Target, an XRE family transcriptional regulator from Alphaproteobacteria: MADRDRWIIHIKELRARHGVSLLEAERIALSDPHWRRWVERQINTDERCRKFARTHMAANRQASLIYKDGGVLKVR

Starting binder, a 92-residue minibinder: MRFVIRLIFEDAEGKESTLRFLLKLPSEKEAKELAEKAKKEAKSVEVSIKPAEEASPEEEKAIKSSRDPLSVLGGSKALQKVLDIVVDYIDV

In silico complex, binder last:
């Protein structure tokens, strides 16, 4: 099973368990070092994922799960 | 039963963007009801739904890309409302 599939399954499980929005479920998921490392890899090596990360930062500002440090995108 | 939902929306840069997901729902009736609910909640998001058997190979590739992290957090409250409605039905 691909990591993208596991990501979606995990997000759905977190939403059900905590009764939270999609953004909150992603924040909880990124507290896990495995998912944090995987997301950081995706947003720095895949152009589509990088576009999603930039869009996320623009839309969420202070609530963003992502920030830029010295040309590298990182998970907070 | 499986369906492909297509969402067309304006991203944070003001450009048209598209996401596609494979959904699992009990029937066509429930799929249409879900799409109508999404249209009602977010009129600025174009929502369409069709049986998964009608998906092209390029649509299948797009579905996989739409499951990337952060893909659903693009620039509008409207998209976020739609995805909060549909995400639990996304099939992998």
């Amino acid at each position: 099973m691909a990591d993208r599939d596991r990501w979606i399954i995990h997000i759905k499980e977190l939403r059900a368990r905590h009764g939270v929005s999609l953004l909150e479920a992603e924040r909880i998921a990124l507290s896990d070092p495995h998912w944090r490392r995987w997301v950081e890899r995706q947003i720095n090596t895949d152009e589509r994922c990088r576009k999603f990360a930039r869009t996320h930062m623009a839309a969420n500002r202070q609530a963003s799960l992502i920030y830029k440090d010295g040309g590298v995108l990182k998970v907070r | 039963m499986r369906f492909v939902i297509r969402l067309i929306f304006e991203d944070a840069e003001g450009k048209e963007s598209t996401l596609r997901f494979l959904l699992k729902l009990p029937s066509e009736k429930e799929a249409k009801e879900l799409a109508e609910k999404a249209k009602k909640e977010a009129k600025s998001v174009e929502v369409s739904i069709k049986p998964a058997e009608e998906a092209s190979p390029e649509e299948e590739k797009a579905i996989k890309s739409s499951r990337d992290p952060l893909s659903v957090l693009g620039g509008s409250k409207a998209l976020q409302k739609v995805l909060d409605i549909v995400v639990d039905y996304i099939d992998v």

The site was mostly helical. The binder's helix 2 and the following loop met a hydrophobic surface that included target W7, W38, V39, F52 and I66. Helix 3 lay against target R15 and L22, and the binder's tail reached target I8, I9 and K12. All structures and outcomes here were predicted by computation, and none was measured in an experiment.

## Round 1

The binder received S66F, L70S, L83E and V92E. In helix 2, S66 had no stable partner, whereas loop residue L70 lay against target F52, A53, H56 and I66. L83 in helix 3 touched target L22, and terminal V92 touched target D5, I8 and I9.

Predicted binding was greatly reduced. F66 reached target R48 and F52, and E92 paired with target K12, but S70 lost the leucine's contacts and E83 only grazed target L22. The lost hydrophobic packing probably outweighed the gains.

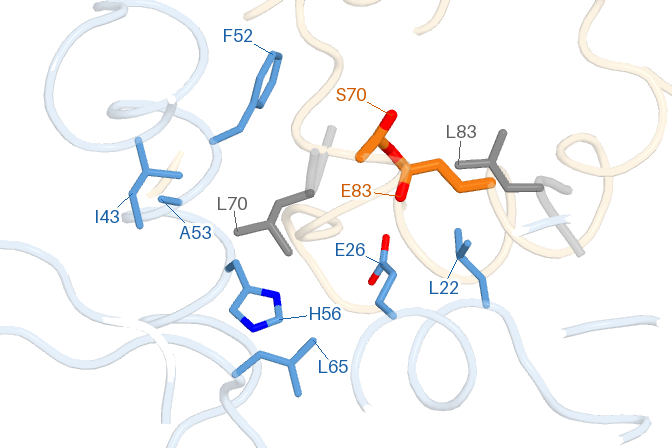
L70S and L83E, with old side chains in gray, new ones in orange, and target residues including L22, F52 and H56 in blue. Dashes in these pictures mark polar contacts in a single prediction; the text goes by what most predictions agree on, which may be fewer bonds.

## Round 2

G74D and G75S replaced loop glycines that skimmed target T55. In helix 3, L83F changed a contact with target L22, and D88E lengthened a residue bonded to target K12 and R15.

The modelled interaction became much weaker. F83 still met target L22, but D74 found no partner and E88 lost the salt bridge to target R15. Keeping the charge was apparently not enough to preserve that bridge, and replacing the glycines may have strained the loop.

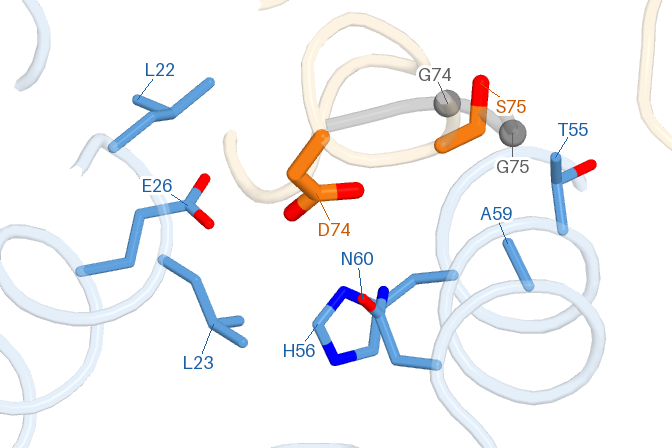
G74D and G75S near target T55, H56 and A59, with the old binder overlaid on the new pose.

## Round 3

This round combined S65Y, R67L, Q80W and I90S. In helix 2, S65 touched target R48, while R67 met target R4 and I8 and formed a salt bridge with D5. Q80 in helix 3 had no lasting contact, and I90 in the tail engaged target I8 and K12.

The set was predicted to be severely damaging. The binder could not be placed reliably, so there were no new contacts to explain the result.

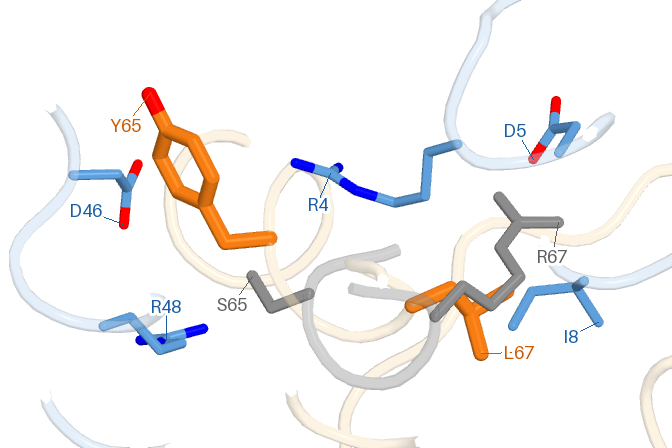
R67L and S65Y with target R4, D5, I8 and R48.

## Round 4

S71A and V72I altered neighbouring loop residues that rested on target F52 and L22, respectively.

Predicted binding improved, and this variant replaced the starting design as the baseline. A71 had no stable contact and I72 only brushed target E26, but binder L73 gained a backbone hydrogen bond to target H56. The benefit may have come from how the loop sat, since the new side chains' contacts did not explain it.

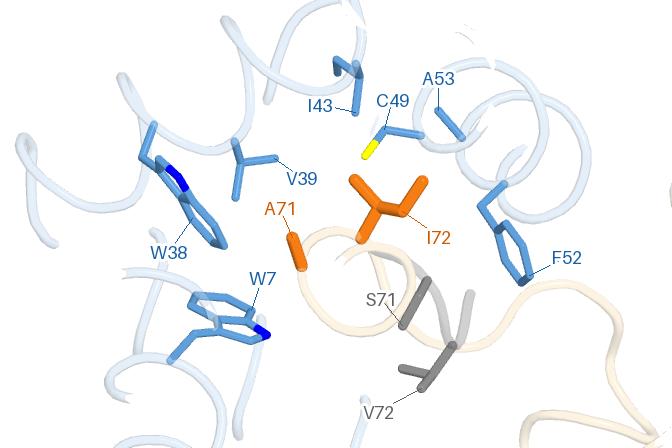
V72I and S71A near target W7, W38 and F52, with the old binder overlaid on the new pose.

## Round 5

The substitutions were F9Y, P69Q, L73Y and Q80T. In the baseline, F9 in strand 1 lay on target F52, which P69 in helix 2 just reached. L73 engaged target L22, E26 and H56, and Q80 hydrogen-bonded to target N60.

The variant was superior by the score, and all four were carried forward. Y9 stayed on target F52, Q69 met target R48, Y73 packed against target W7, I8 and L22, and T80 touched target L23. Binder residues 67, 68 and 70 gained backbone hydrogen bonds to target R4. Removing proline may have freed the backbone while tyrosine covered more surface, but neither effect was isolated.

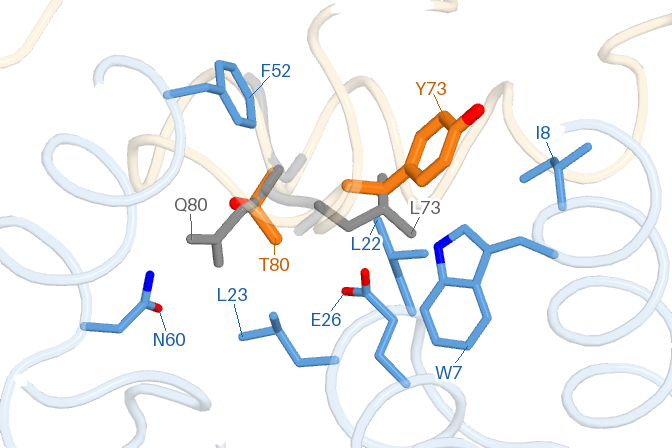
L73Y and Q80T with target W7, I8, L22, L23 and N60.

## Round 6

L70Y and G74L enlarged two loop residues. L70 touched target F52 and made a backbone hydrogen bond to target R4, while G74 made such bonds to target E26 and H56.

Predicted binding fell sharply. The binder adopted a different pose, with Y70 disengaged and L74 scarcely reaching target L22. The loop probably could not accommodate the extra bulk in its earlier arrangement.

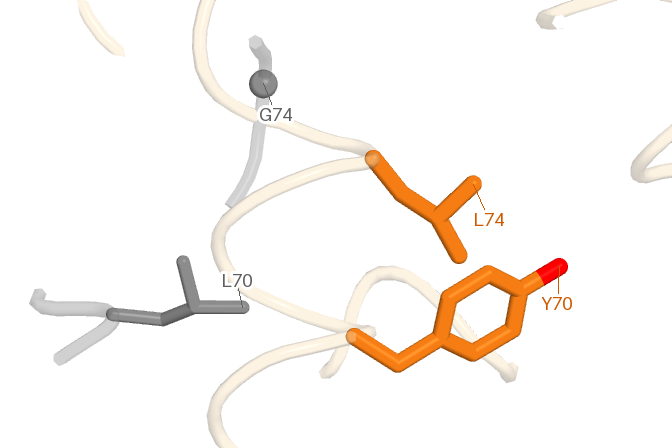
G74L and L70Y, with the old binder overlaid on the new pose.

## Round 7

Q69P and Y73L restored two starting residues, alongside A71P and I72G. Q69 touched target R48, and Y73 met target W7, I8, L22 and E26. By now A71 sat against target W38 and Q42 with a backbone hydrogen bond to W7, and I72 lay among target V39, H56, L65 and I66.

The modelled interaction got weaker. P71 lost the bond to target W7, plausibly because proline has no amide hydrogen. G72 offered only a backbone bond to target E26, although L73 took over much of the isoleucine's packing, perhaps limiting the damage.

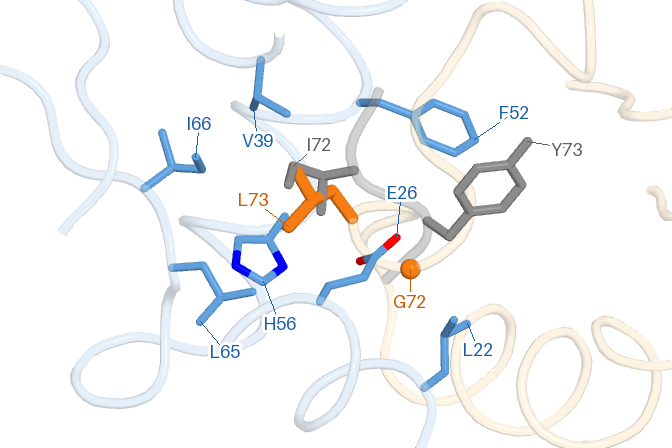
Y73L and I72G with target E26, H56, L65 and I66.

## Round 8

D68K, A71L, S76E and K77E came next. D68 in helix 2 formed a salt bridge with target R4, and A71 adjoined target W7, W38 and Q42. Loop residue S76 grazed target T55 and A59, and K77 in helix 3 rested on that same alanine.

This combination was inferior by the score. K68 paired with target D46 and L71 reached target C49, but binder residues 67, 70 and 71 lost their backbone hydrogen bonds. The larger leucine may have displaced the loop, trading those bonds for packing.

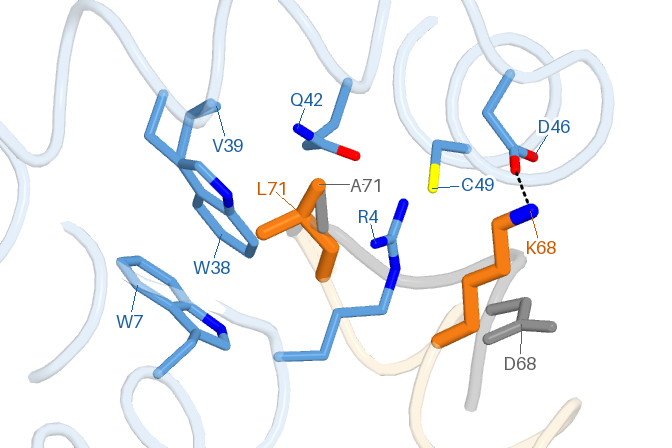
A71L and D68K with target R4, W38, Q42 and D46.

## Round 9

I5L changed a strand 1 residue with no stable target contact, and came with D68G, I72S and Y73L. D68 paired with target R4, I72 occupied the patch around target V39 and I66, and Y73 covered target W7, I8 and L22.

A large drop in predicted binding followed. G68 hardly reached target R4, and backbone bonds to that arginine disappeared. S72 hydrogen-bonded to the target C49 backbone, while L73 moved onto target L65 and I66. A small polar residue at binder position 72 was probably a poor replacement for the hydrophobic anchor.

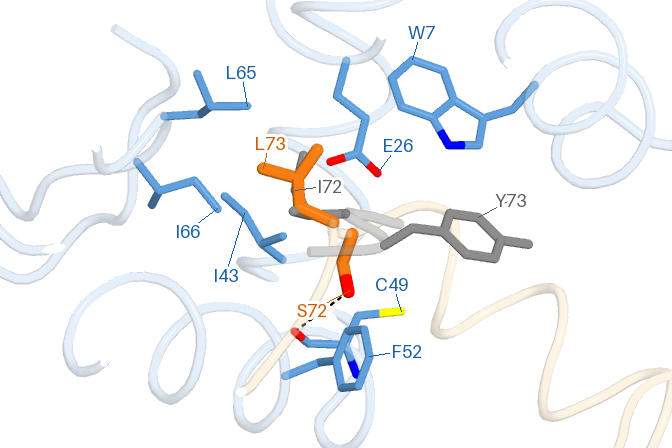
Y73L and I72S with target W7, C49, L65 and I66.

## Round 10

This round introduced S65R, A71L, Y73F and V87I. S65 hydrogen-bonded to target R48, A71 sat by target W38 and Q42, and Y73 lay on target W7, I8 and L22. V87 in helix 3 touched target I8, R15 and L22.

By the score, the variant was far inferior. R65 lost the hydrogen bond and put positive charge near target R48. L71 packed more widely, F73 left target W7 and I8, and I87 retained only target R15. Charge repulsion and fewer bonds to target R4 may both have contributed.

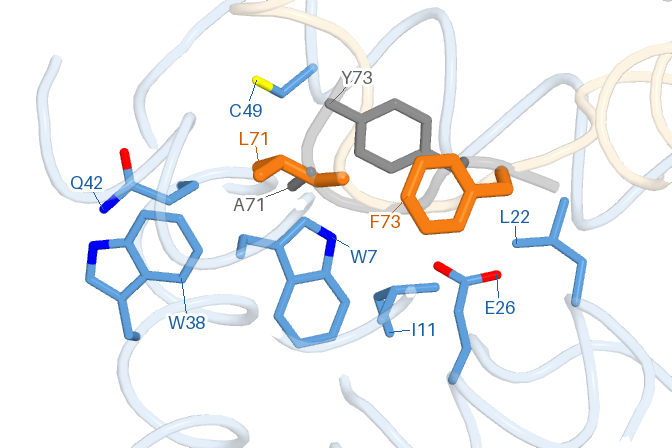
A71L and Y73F with target W7, I11, L22 and W38.

## Round 11

L25V in strand 2 and K43S in a loop changed residues without stable target contacts. With them came D68K, at the salt bridge to target R4, and T80Q, at a contact with target L23.

The set was predicted to be advantageous and became the baseline. K68 kept a backbone bond to target R4, while V25, S43 and Q80 had no regular partners. Elsewhere, binder D11 met target T55, and binder A12 met target A58 and A59. This wider footprint may explain the gain, though no single substitution could be credited. D68K had also appeared in the inferior round 8 variant.

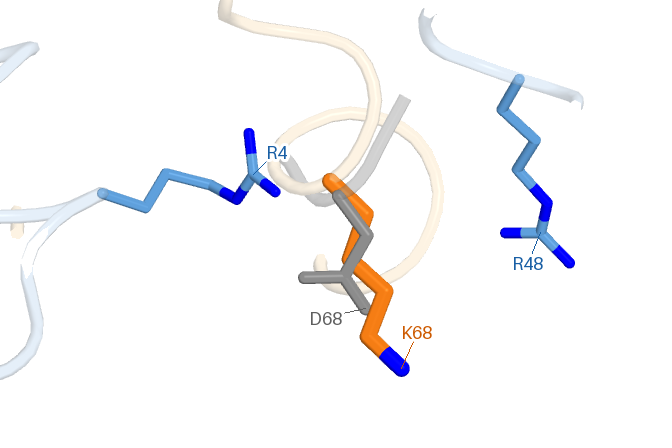
D68K with target R4 and R48.

## Round 12

Q69P, A71E, Y73L and Q80Y were made together. Q69 rested on target R48 and F52, A71 on target W38 and Q42, and Y73 on target L22 and E26. Q80 was unengaged.

Predicted binding was much reduced, and the pose shifted. E71 left the alanine's site to pair with target R48, and Y80 packed broadly around target L23 and E26. Binder D11 and A12 lost their contacts, suggesting that the new interactions came at the expense of the overall fit.

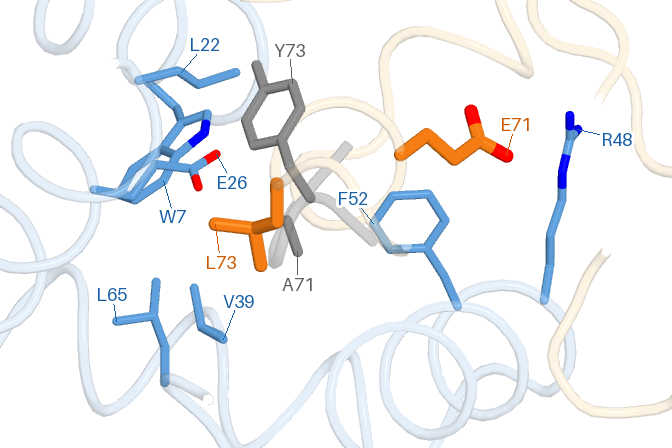
Y73L and A71E with target W7, E26 and R48.

## Round 13

L19S, A71G, Q80Y and L83F followed. L19 in strand 2 touched target F52, A71 engaged target W7, W38 and Q42, Q80 had no partner, and L83 met target L22.

The modelled interaction weakened greatly. S19 hydrogen-bonded to target R48, and Y80 to target E26 and H56, but G71 kept only glancing contacts and binder D11 and A12 detached. The added polar bonds apparently could not replace the lost packing, including that of alanine's methyl group.

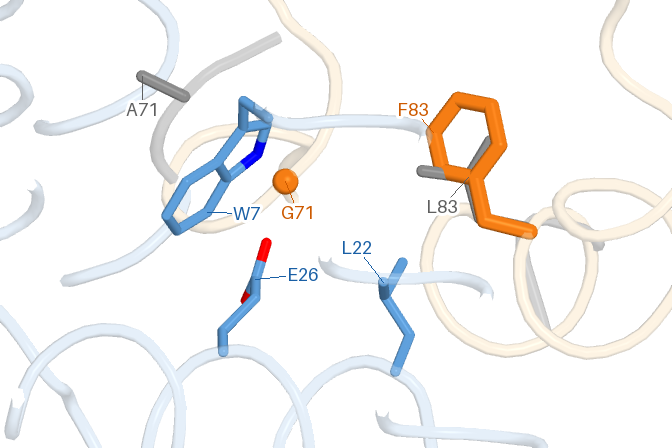
A71G and L83F near target W7, L22 and E26, with the old binder overlaid on the new pose.

## Round 14

S65V replaced the serine hydrogen-bonded to target R48, and Q80Y replaced the unengaged glutamine.

The pair was predicted to be highly damaging. V65 touched target R48 without the hydrogen bond, while Y80 met target L22 and bonded to the L23 backbone. The binder's D11 and A12 contacts vanished, as in every Q80Y variant. Tyrosine may have tilted the binder, but the missing serine hydroxyl was also a plausible cause.

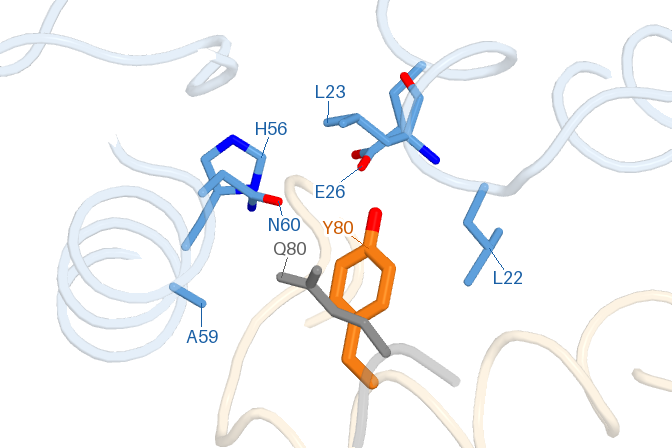
Q80Y with target L22, L23, E26 and H56.

## Round 15

Q69W and V92Y introduced two aromatic residues. Q69 had touched target R48 and F52, and V92 had touched target D5, I8 and I9.

The result was far inferior to the baseline by the score. W69 kept the same partners, Y92 lost target I8, and binder D11 and A12 again came away. The extra bulk probably disturbed how the binder sat.

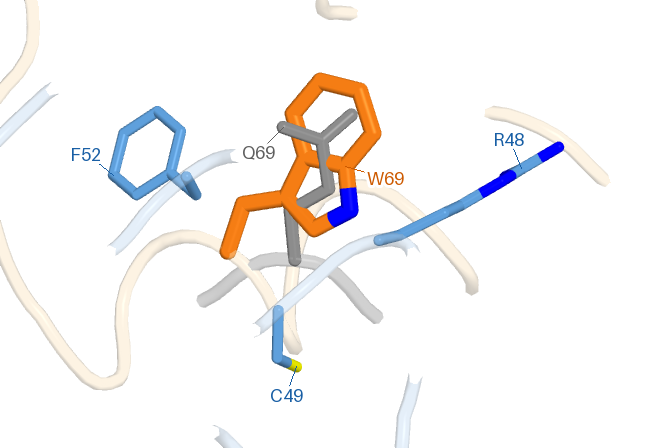
Q69W with target R48, C49 and F52.

## Round 16

E13H changed a loop residue touching target T55, and L79Y, D84Y and V87Q changed helix 3. L79 met target F52, and V87 met target R15 and L22. D84 formed a salt bridge with target R15, touched target S21 and hydrogen-bonded to the target L22 backbone.

Predicted binding dropped steeply, and no reliable pose emerged. Loss of the aspartate's polar network was a plausible cause, but could not be separated from the other substitutions.

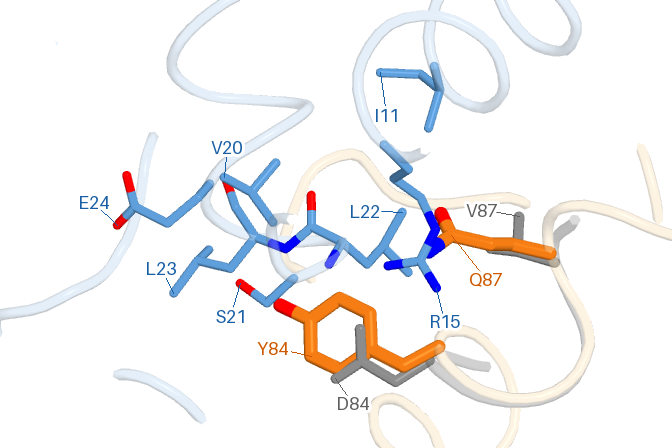
D84Y and V87Q near target R15, S21 and L22, with the variant overlaid on the earlier design's pose.

## The resulting design

The round 11 variant was the best overall, and far superior to the start by the score: MRFVIRLIYEDAEGKESTLRFLLKVPSEKEAKELAEKAKKEASSVEVSIKPAEEASPEEEKAIKSSRKQLAIYGGSKALQKVLDIVVDYIDV

It carried F9Y, L25V, K43S, D68K, P69Q, S71A, V72I and L73Y, and its interface was predicted with confidence.

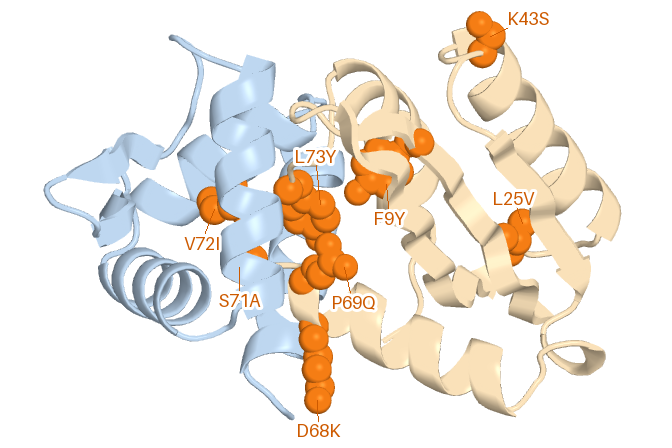
The final complex, with the target in pale blue, the binder in pale orange, and side chains that differ from the start as orange spheres.

The predictions favored a closely fitted binder loop, though these preferences were inferred from grouped substitutions. Leucine suited position 70, and alanine suited 71, beside target W38 and Q42. Isoleucine at 72 filled the patch formed by target V39, I43, A53, H56 and I66. Tyrosine at 73 lay against target L22 and E26, followed by glycines at 74 and 75. Backbone hydrogen bonds tied this loop to target R4, W7, E26, T55 and H56.

Around the loop, the favored binder offered polar S65 and Q69 to target R48, basic R67 to target D5, and acidic D84 and D88 to target R15. Aliphatic side chains covered the rest: L19 and L79 on target F52, L83 and V87 on target L22, and V92 on target I8 and I9.

The predictions disfavored sets that replaced binder S65 or A71, shrank I72, disrupted the salt bridges to target R15, or put aromatic bulk at binder positions 69, 70, 80, 83 or 92. Added local contacts were generally a poor trade when the loop was displaced or binder D11 and A12 lifted off target T55, A58 and A59.